Substitutions in a minibinder against a Lactobacillaceae HIT domain-containing protein

The starting design was a helical minibinder of 67 residues that sat with its second, third and fourth helices against loops and strands of a HIT domain-containing protein from Lactobacillaceae. All structures were predicted, and every effect reported here was computed from them rather than measured.

Target sequence: MTTSKQTNCPFCDKPANEILLSNYLAVAFNDIHPMAPGHMLIVPRRHCQTLFDATPEEQHAMMDLLSQAKQSLDVQLHPRGYQVFSHVGQIAGQRVDHAHIHLVPVA

Starting design: SPEEEAIRKRRFKQLKAVAKEVGVDLSDAELRTILKKARIVAGNEKWLQYLEWLKKNPGSFYGLLYH

A model of the two together, with the target as the first chain:
Amino acid sequence: MTTSKQTNCPFCDKPANEILLSNYLAVAFNDIHPMAPGHMLIVPRRHCQTLFDATPEEQHAMMDLLSQAKQSLDVQLHPRGYQVFSHVGQIAGQRVDHAHIHLVPVA
Amino acid sequence: SPEEEAIRKRRFKQLKAVAKEVGVDLSDAELRTILKKARIVAGNEKWLQYLEWLKKNPGSFYGLLYH
Repeated sequence: MTTSKQTNCPFCDKPANEILLSNYLAVAFNDIHPMAPGHMLIVPRRHCQTLFDATPEEQHAMMDLLSQAKQSLDVQLHPRGYQVFSHVGQIAGQRVDHAHIHLVPVA
Repeated sequence: SPEEEAIRKRRFKQLKAVAKEVGVDLSDAELRTILKKARIVAGNEKWLQYLEWLKKNPGSFYGLLYH
């Protein structure tokens, strides 16, 4: 757990030119160490630690953006499917303390 | 099935060879974990393209291991 005062968060500081999609409460960008071509992250604009700390409105915005990202990747990559997951907590594999959903194309 | 096991063994050997080629020093156990997560590709042609992509993106061995 990090405090908002001491967070040097790479997702909060993501440069605008690296944001691929956005809406009112969420942004999407590429994972810097992708599992597959097109691996994107969907994150809330506000710094909150896990998906469960996001408000219902933020979760809705993230799901909308996830759907838009999937549609874009369908056209770009024509994958056979996707993995969609979030690691909640360090013990579950969370490495950045800013809520994020992984969208991973499966060729 | 015996066919799926043969494919998995071949893919492990191919993955290990790519890791060696690009200088990624991982144990067999770690490479098997990566292989399980890299099952996001189904066909042999797509698998070979994925290996070529890994050669160009060696940091993704660690992404696969830790995601």

The interface centred on the target loop from Pro34 to Pro37. The binder's Trp53 lay along it, Tyr50 and Ser60 hydrogen-bonded to its backbone, and Leu64 rested on target Met35. Binder Ile40, Tyr66 and His67 reached the surrounding surface. Each trial was built on the best design so far, called the template.

In trial 1, L64K was predicted to be highly detrimental to binding. Leu64, in the binder's fourth helix, had leaned on target Met35, and with lysine the binder could not be placed reliably. A charge probably suited this hydrophobic contact poorly. The template was kept.

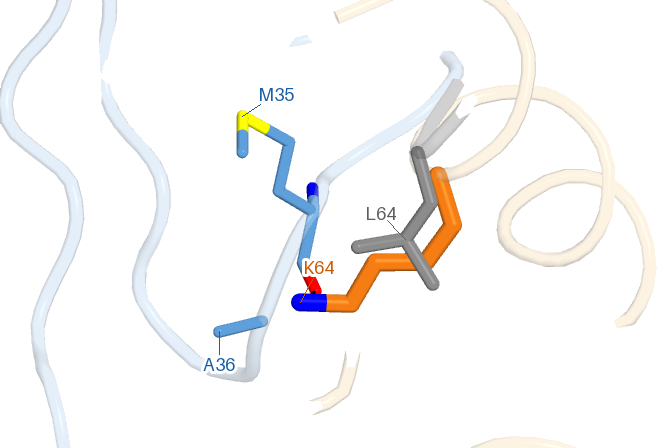
L64K beside target Met35 and Ala36, with the old side chain gray, the new one orange and target residues blue. Each close-up shows one of several predicted models, with close polar atoms joined by dashes; some don't hold up in repeat predictions, and the text doesn't count them.

In trial 2, I40L/Y66F was a wash in the prediction and was not adopted. In the second helix, Ile40 had met target Gln83 and Val106 and shared a backbone hydrogen bond with Ala107; leucine instead bonded through its backbone to target Arg80. Binder Phe66 kept tyrosine's contact with target Arg95, suggesting that the ring sufficed there.

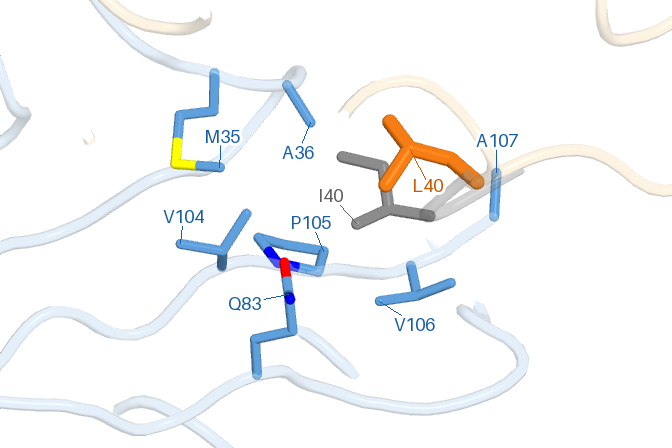
I40L near target Gln83, Val106 and Ala107.

Trial 3, G63L, was expected to make the binder much looser than the template. Gly63, in the fourth helix, had only grazed target His33 and Met35, and the variant found no dependable placement. There may have been too little room for leucine where the helix passed the loop.

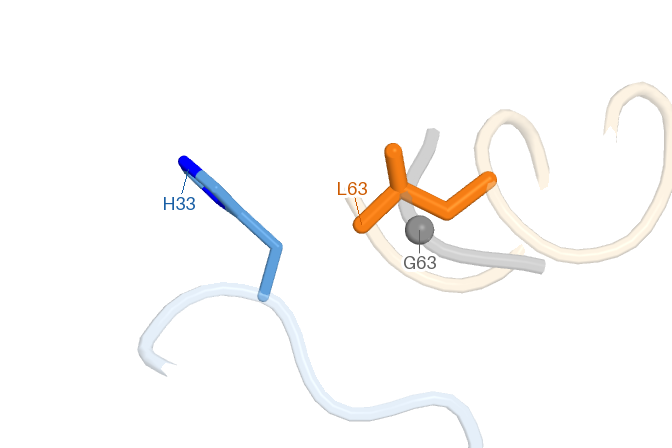
G63L beside target His33.

In trial 4, S60T made for a far worse predicted binder. Binder Ser60 had hydrogen-bonded to the backbone of target Pro34, and with threonine the binding mode became uncertain. Threonine retains a hydroxyl, so its extra methyl group perhaps crowded the site or turned that hydroxyl away.

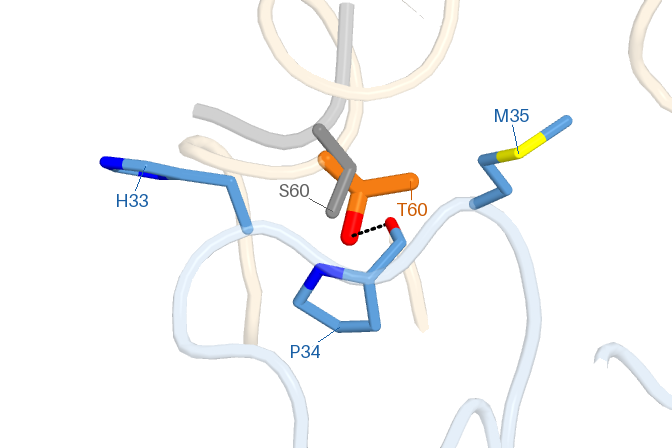
S60T beside target His33, Pro34 and Met35.

With V41A in trial 5, predicted binding moved in no clear direction, and the template stood. Both residues, in the second helix, brushed target Ala107, and alanine also brushed Arg80. Binder Arg39 gained contact with target Gln83 while binder Ile40 lost target Val106, changes that may have offset each other.

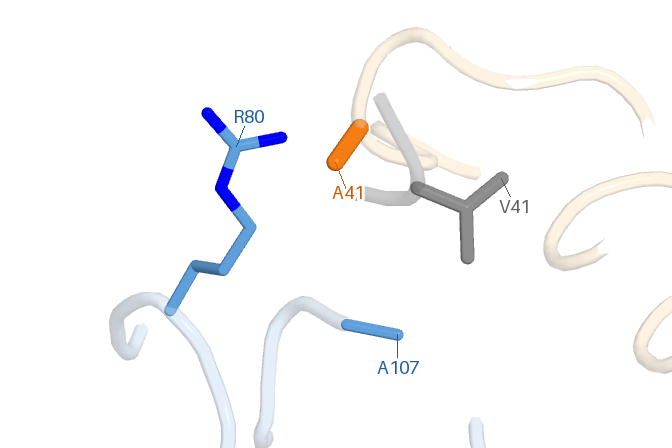
V41A near target Arg80 and Ala107.

The H67S variant of trial 6 was modelled as about as strong as the template and was set aside. The binder's terminal histidine had hydrogen-bonded to target Asp31, bonded through its backbone to His87, and lain against Met35, His39 and His102. Serine kept only the Met35 contact, so that elaborate network apparently added little on balance.

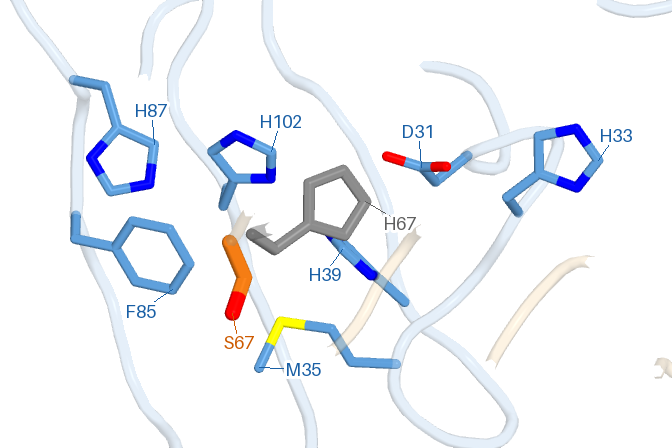
H67S among target Asp31, Met35, His39, His87 and His102.

In trial 7, W53I/H67Y was predicted to be detrimental. Trp53, in the third helix, had covered target Pro34 through Pro37, and binder His67 had sat among the target's histidines. The variant had no trustworthy placement. Losing the broad indole ring could have mattered, but the two substitutions were not separated.

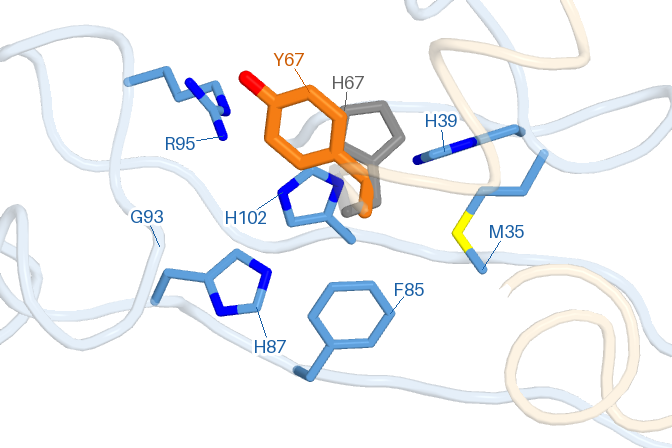
H67Y, laid onto the earlier design's pose, near target Met35, His39, Phe85 and His87.

Trial 8, I40L/L64S, was a computed setback. The template's contacts from Ile40 to target Gln83 and Val106, and from Leu64 to target Met35, gave way to an uncertain arrangement. A small polar serine may have left the methionine uncovered, although the pair did not isolate that effect.

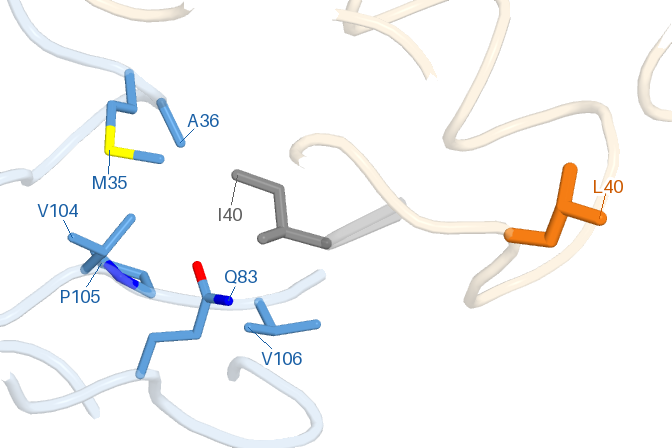
I40L, laid onto the earlier design's pose, near target Gln83, Val104 and Val106.

In trial 9, G59S/H67N was expected to make the binder much tighter, and it became the template. Gly59, in the fourth helix, had scarcely reached target His33, whereas serine lay against it and formed a hydrogen bond. Binder Asn67 gave up target Asp31, His39 and His102, kept Met35 and the backbone bond to His87, and added Phe85. Either the new bond or a better terminal fit could have accounted for the gain.

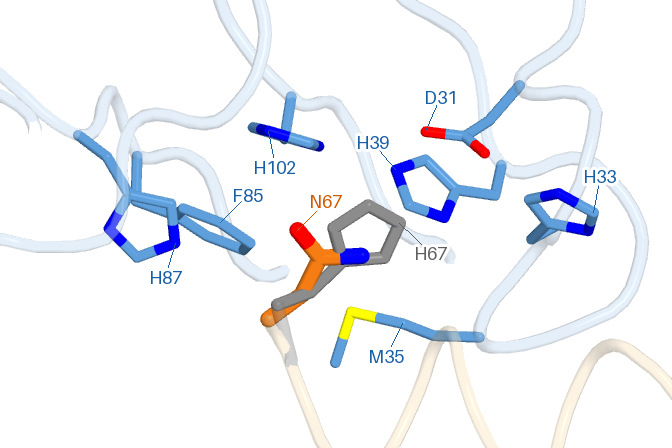
H67N among target Asp31, Met35, Phe85 and His87.

In trial 10, K37Q/I40D made for a worse predicted binder than the new template. Binder position 37 stayed in faint contact with target Met35. Binder Ile40 by now only skimmed target Ala107; aspartate made a backbone hydrogen bond to target Arg80, which binder Ala42 also came to touch. These contacts did not explain the decline.

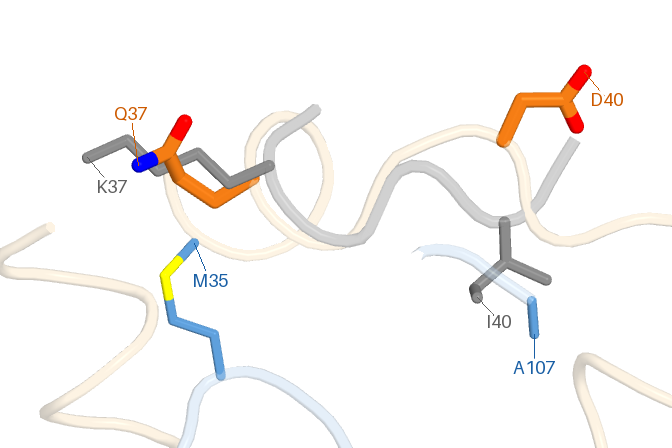
K37Q/I40D near target Met35 and Ala107.

With A42E/S59Y in trial 11, predicted binding went down. In the second helix, Glu42 turned a glancing contact with target Arg80 into a salt bridge. Binder Tyr59 still lay against target His33 but lacked serine's hydrogen bond. Losing that bond may have outweighed the new ion pair, though neither substitution was tried alone.

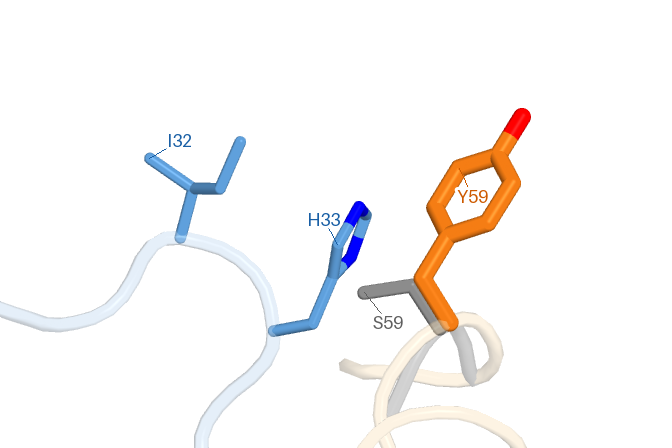
S59Y beside target Ile32 and His33.

The W53Y/N67W variant of trial 12 was modelled as much the weaker binder. Binder Trp53 had spanned the target's central loop and binder Asn67 had fitted against target Met35 and Phe85, but the variant settled nowhere convincingly. A smaller ring on the loop, excess bulk at the terminus, or both may have been responsible.

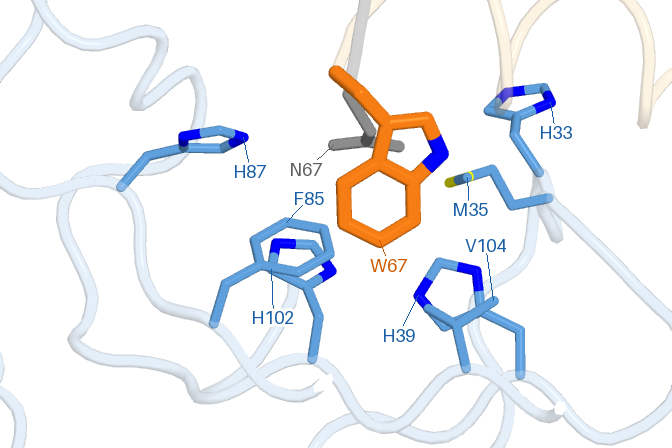
N67W among target Met35, His39, Phe85 and His87.

In trial 13, L64Y was predicted to harm binding severely. Leucine's contact with target Met35 gave way to an unreliable binding mode. Tyrosine's long, rigid ring and polar tip presumably fitted badly in a space that suited a branched aliphatic group.

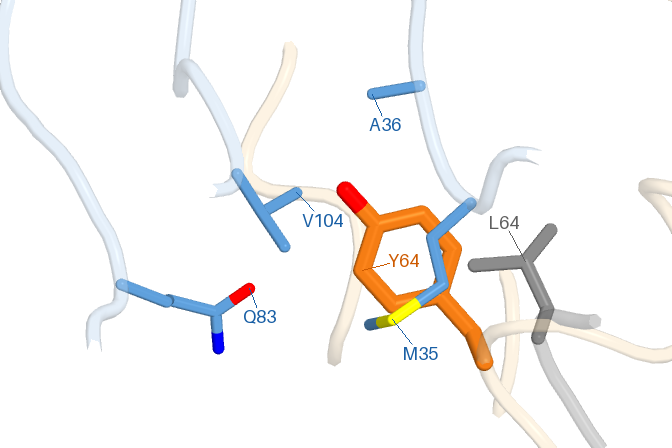
L64Y near target Met35, Ala36, Gln83 and Val104.

Trial 14, Y50F, was a setback in the prediction. Tyr50, in the third helix, had hydrogen-bonded to the backbone of target Met35 and rested on Ala36 and Pro37. Phenylalanine merely grazed Met35. Since only the hydroxyl was removed, its bond probably also held the ring against the loop.

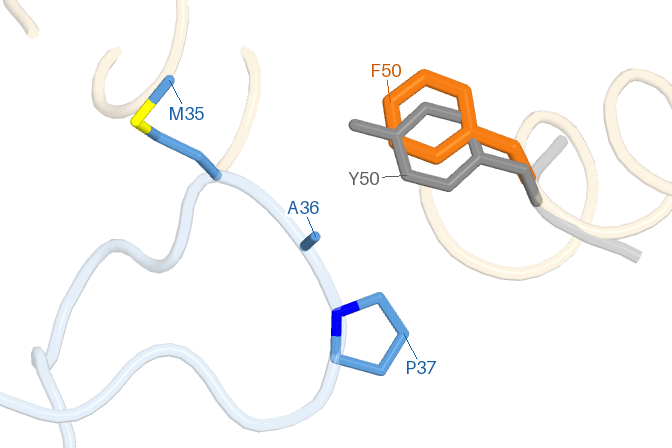
Y50F beside target Met35, Ala36 and Pro37.

In trial 15, I40L/L64F was expected to loosen binding greatly. Binder position 40 exchanged a light touch on target Ala107 for contact with Val106, and binder Phe64 still met target Met35. The contacts offered no clear explanation, although the result was consistent with a strict shape preference at position 64.

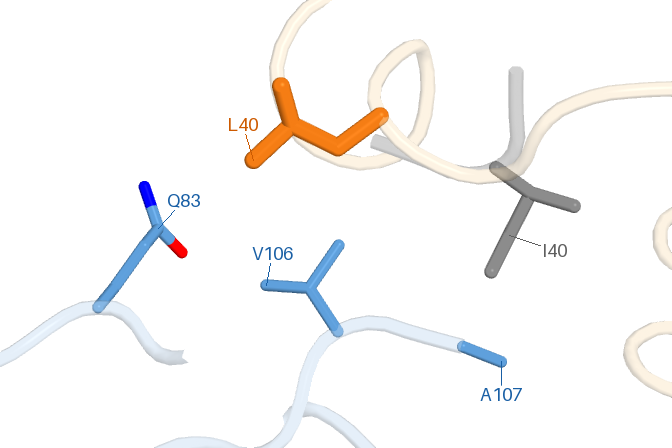
I40L beside target Gln83, Val106 and Ala107.

In trial 16, L64E made for a far worse predicted binder. Where leucine had covered target Met35, glutamate left the complex poorly defined. Both charges and tyrosine had now failed as single substitutions, which suggested a need for leucine's shape as well as its hydrophobicity.

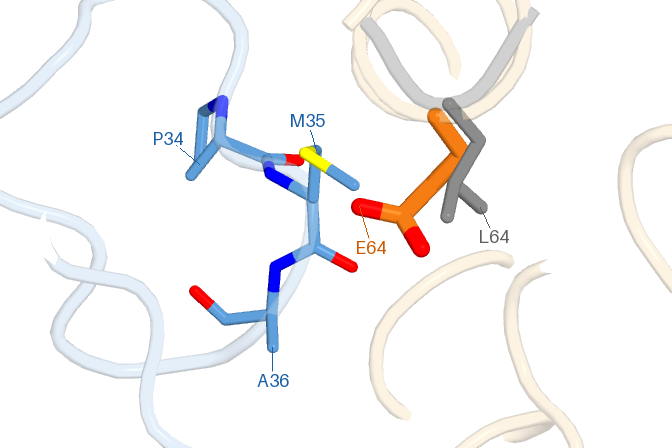
L64E, laid onto the earlier design's pose, near target Pro34, Met35 and Ala36.

With W53L in trial 17, predicted binding fell sharply. Tryptophan had covered target Pro34 through Pro37, whereas leucine hardly reached Pro37, and binder Tyr50 lost contact with target Ala36. Binder Val41 gained contact with that alanine and a backbone hydrogen bond to target Ala107, but these apparently could not replace the broad indole surface.

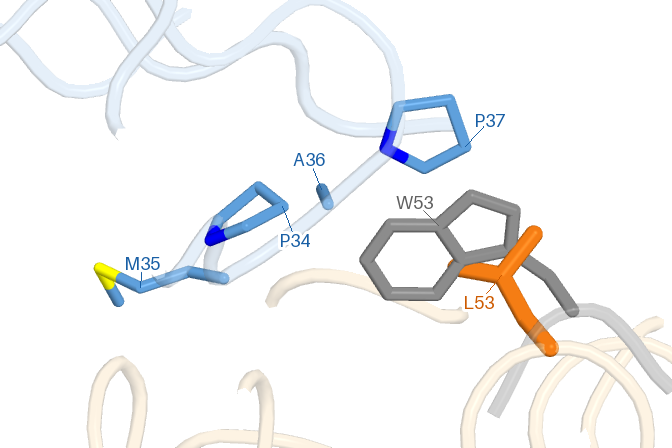
W53L beside target Pro34, Met35, Ala36 and Pro37.

The L48D variant of trial 18 was modelled as the stronger binder and became the template. Neither residue at this third-helix position made lasting contact with the target. Elsewhere, binder Val41 settled against target Ala36 and paired its backbone with that of Ala107. The benefit was probably indirect, perhaps a small shift in how the helices sat.

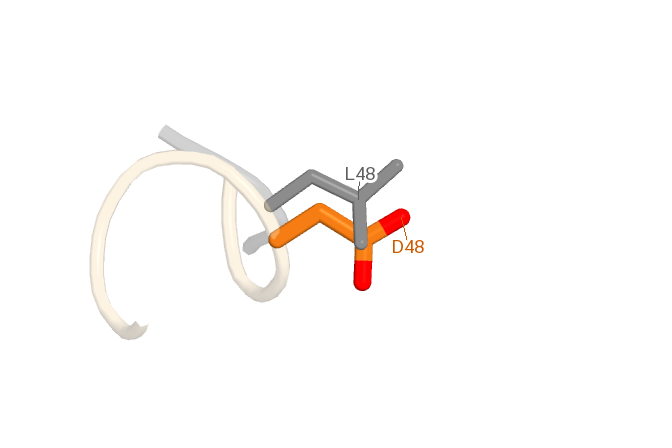
L48D, with no target residue close enough to be drawn.

The best design overall carried L48D/G59S/H67N. It was predicted to bind far better than the starting design, with a confidently modelled interface.

Final design: SPEEEAIRKRRFKQLKAVAKEVGVDLSDAELRTILKKARIVAGNEKWDQYLEWLKKNPSSFYGLLYN

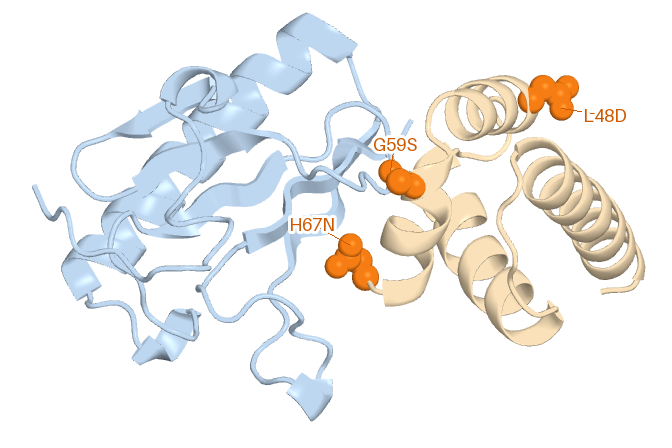
The final complex, with the target pale blue, the binder pale orange and the side chains of L48D/G59S/H67N as orange spheres.

The predictions favored a binder fitted closely around the target loop from His33 to Pro37. On the binder, that meant tryptophan at 53 to cover the loop, leucine at 64 against target Met35, and tyrosine at 50 and serine at 60 to hydrogen-bond to the loop's backbone. Binder Ser59, bonded to target His33, and binder Asn67, against target Met35 and Phe85, were favored as a pair, and aspartate at 48 helped from outside the interface. Binder positions 40, 41, 66 and 67 tolerated some change in the starting design. The predictions argued against charged or aromatic residues at 64, smaller side chains at 53, loss of the hydroxyl at 50, and added bulk at Ser60 or Gly63.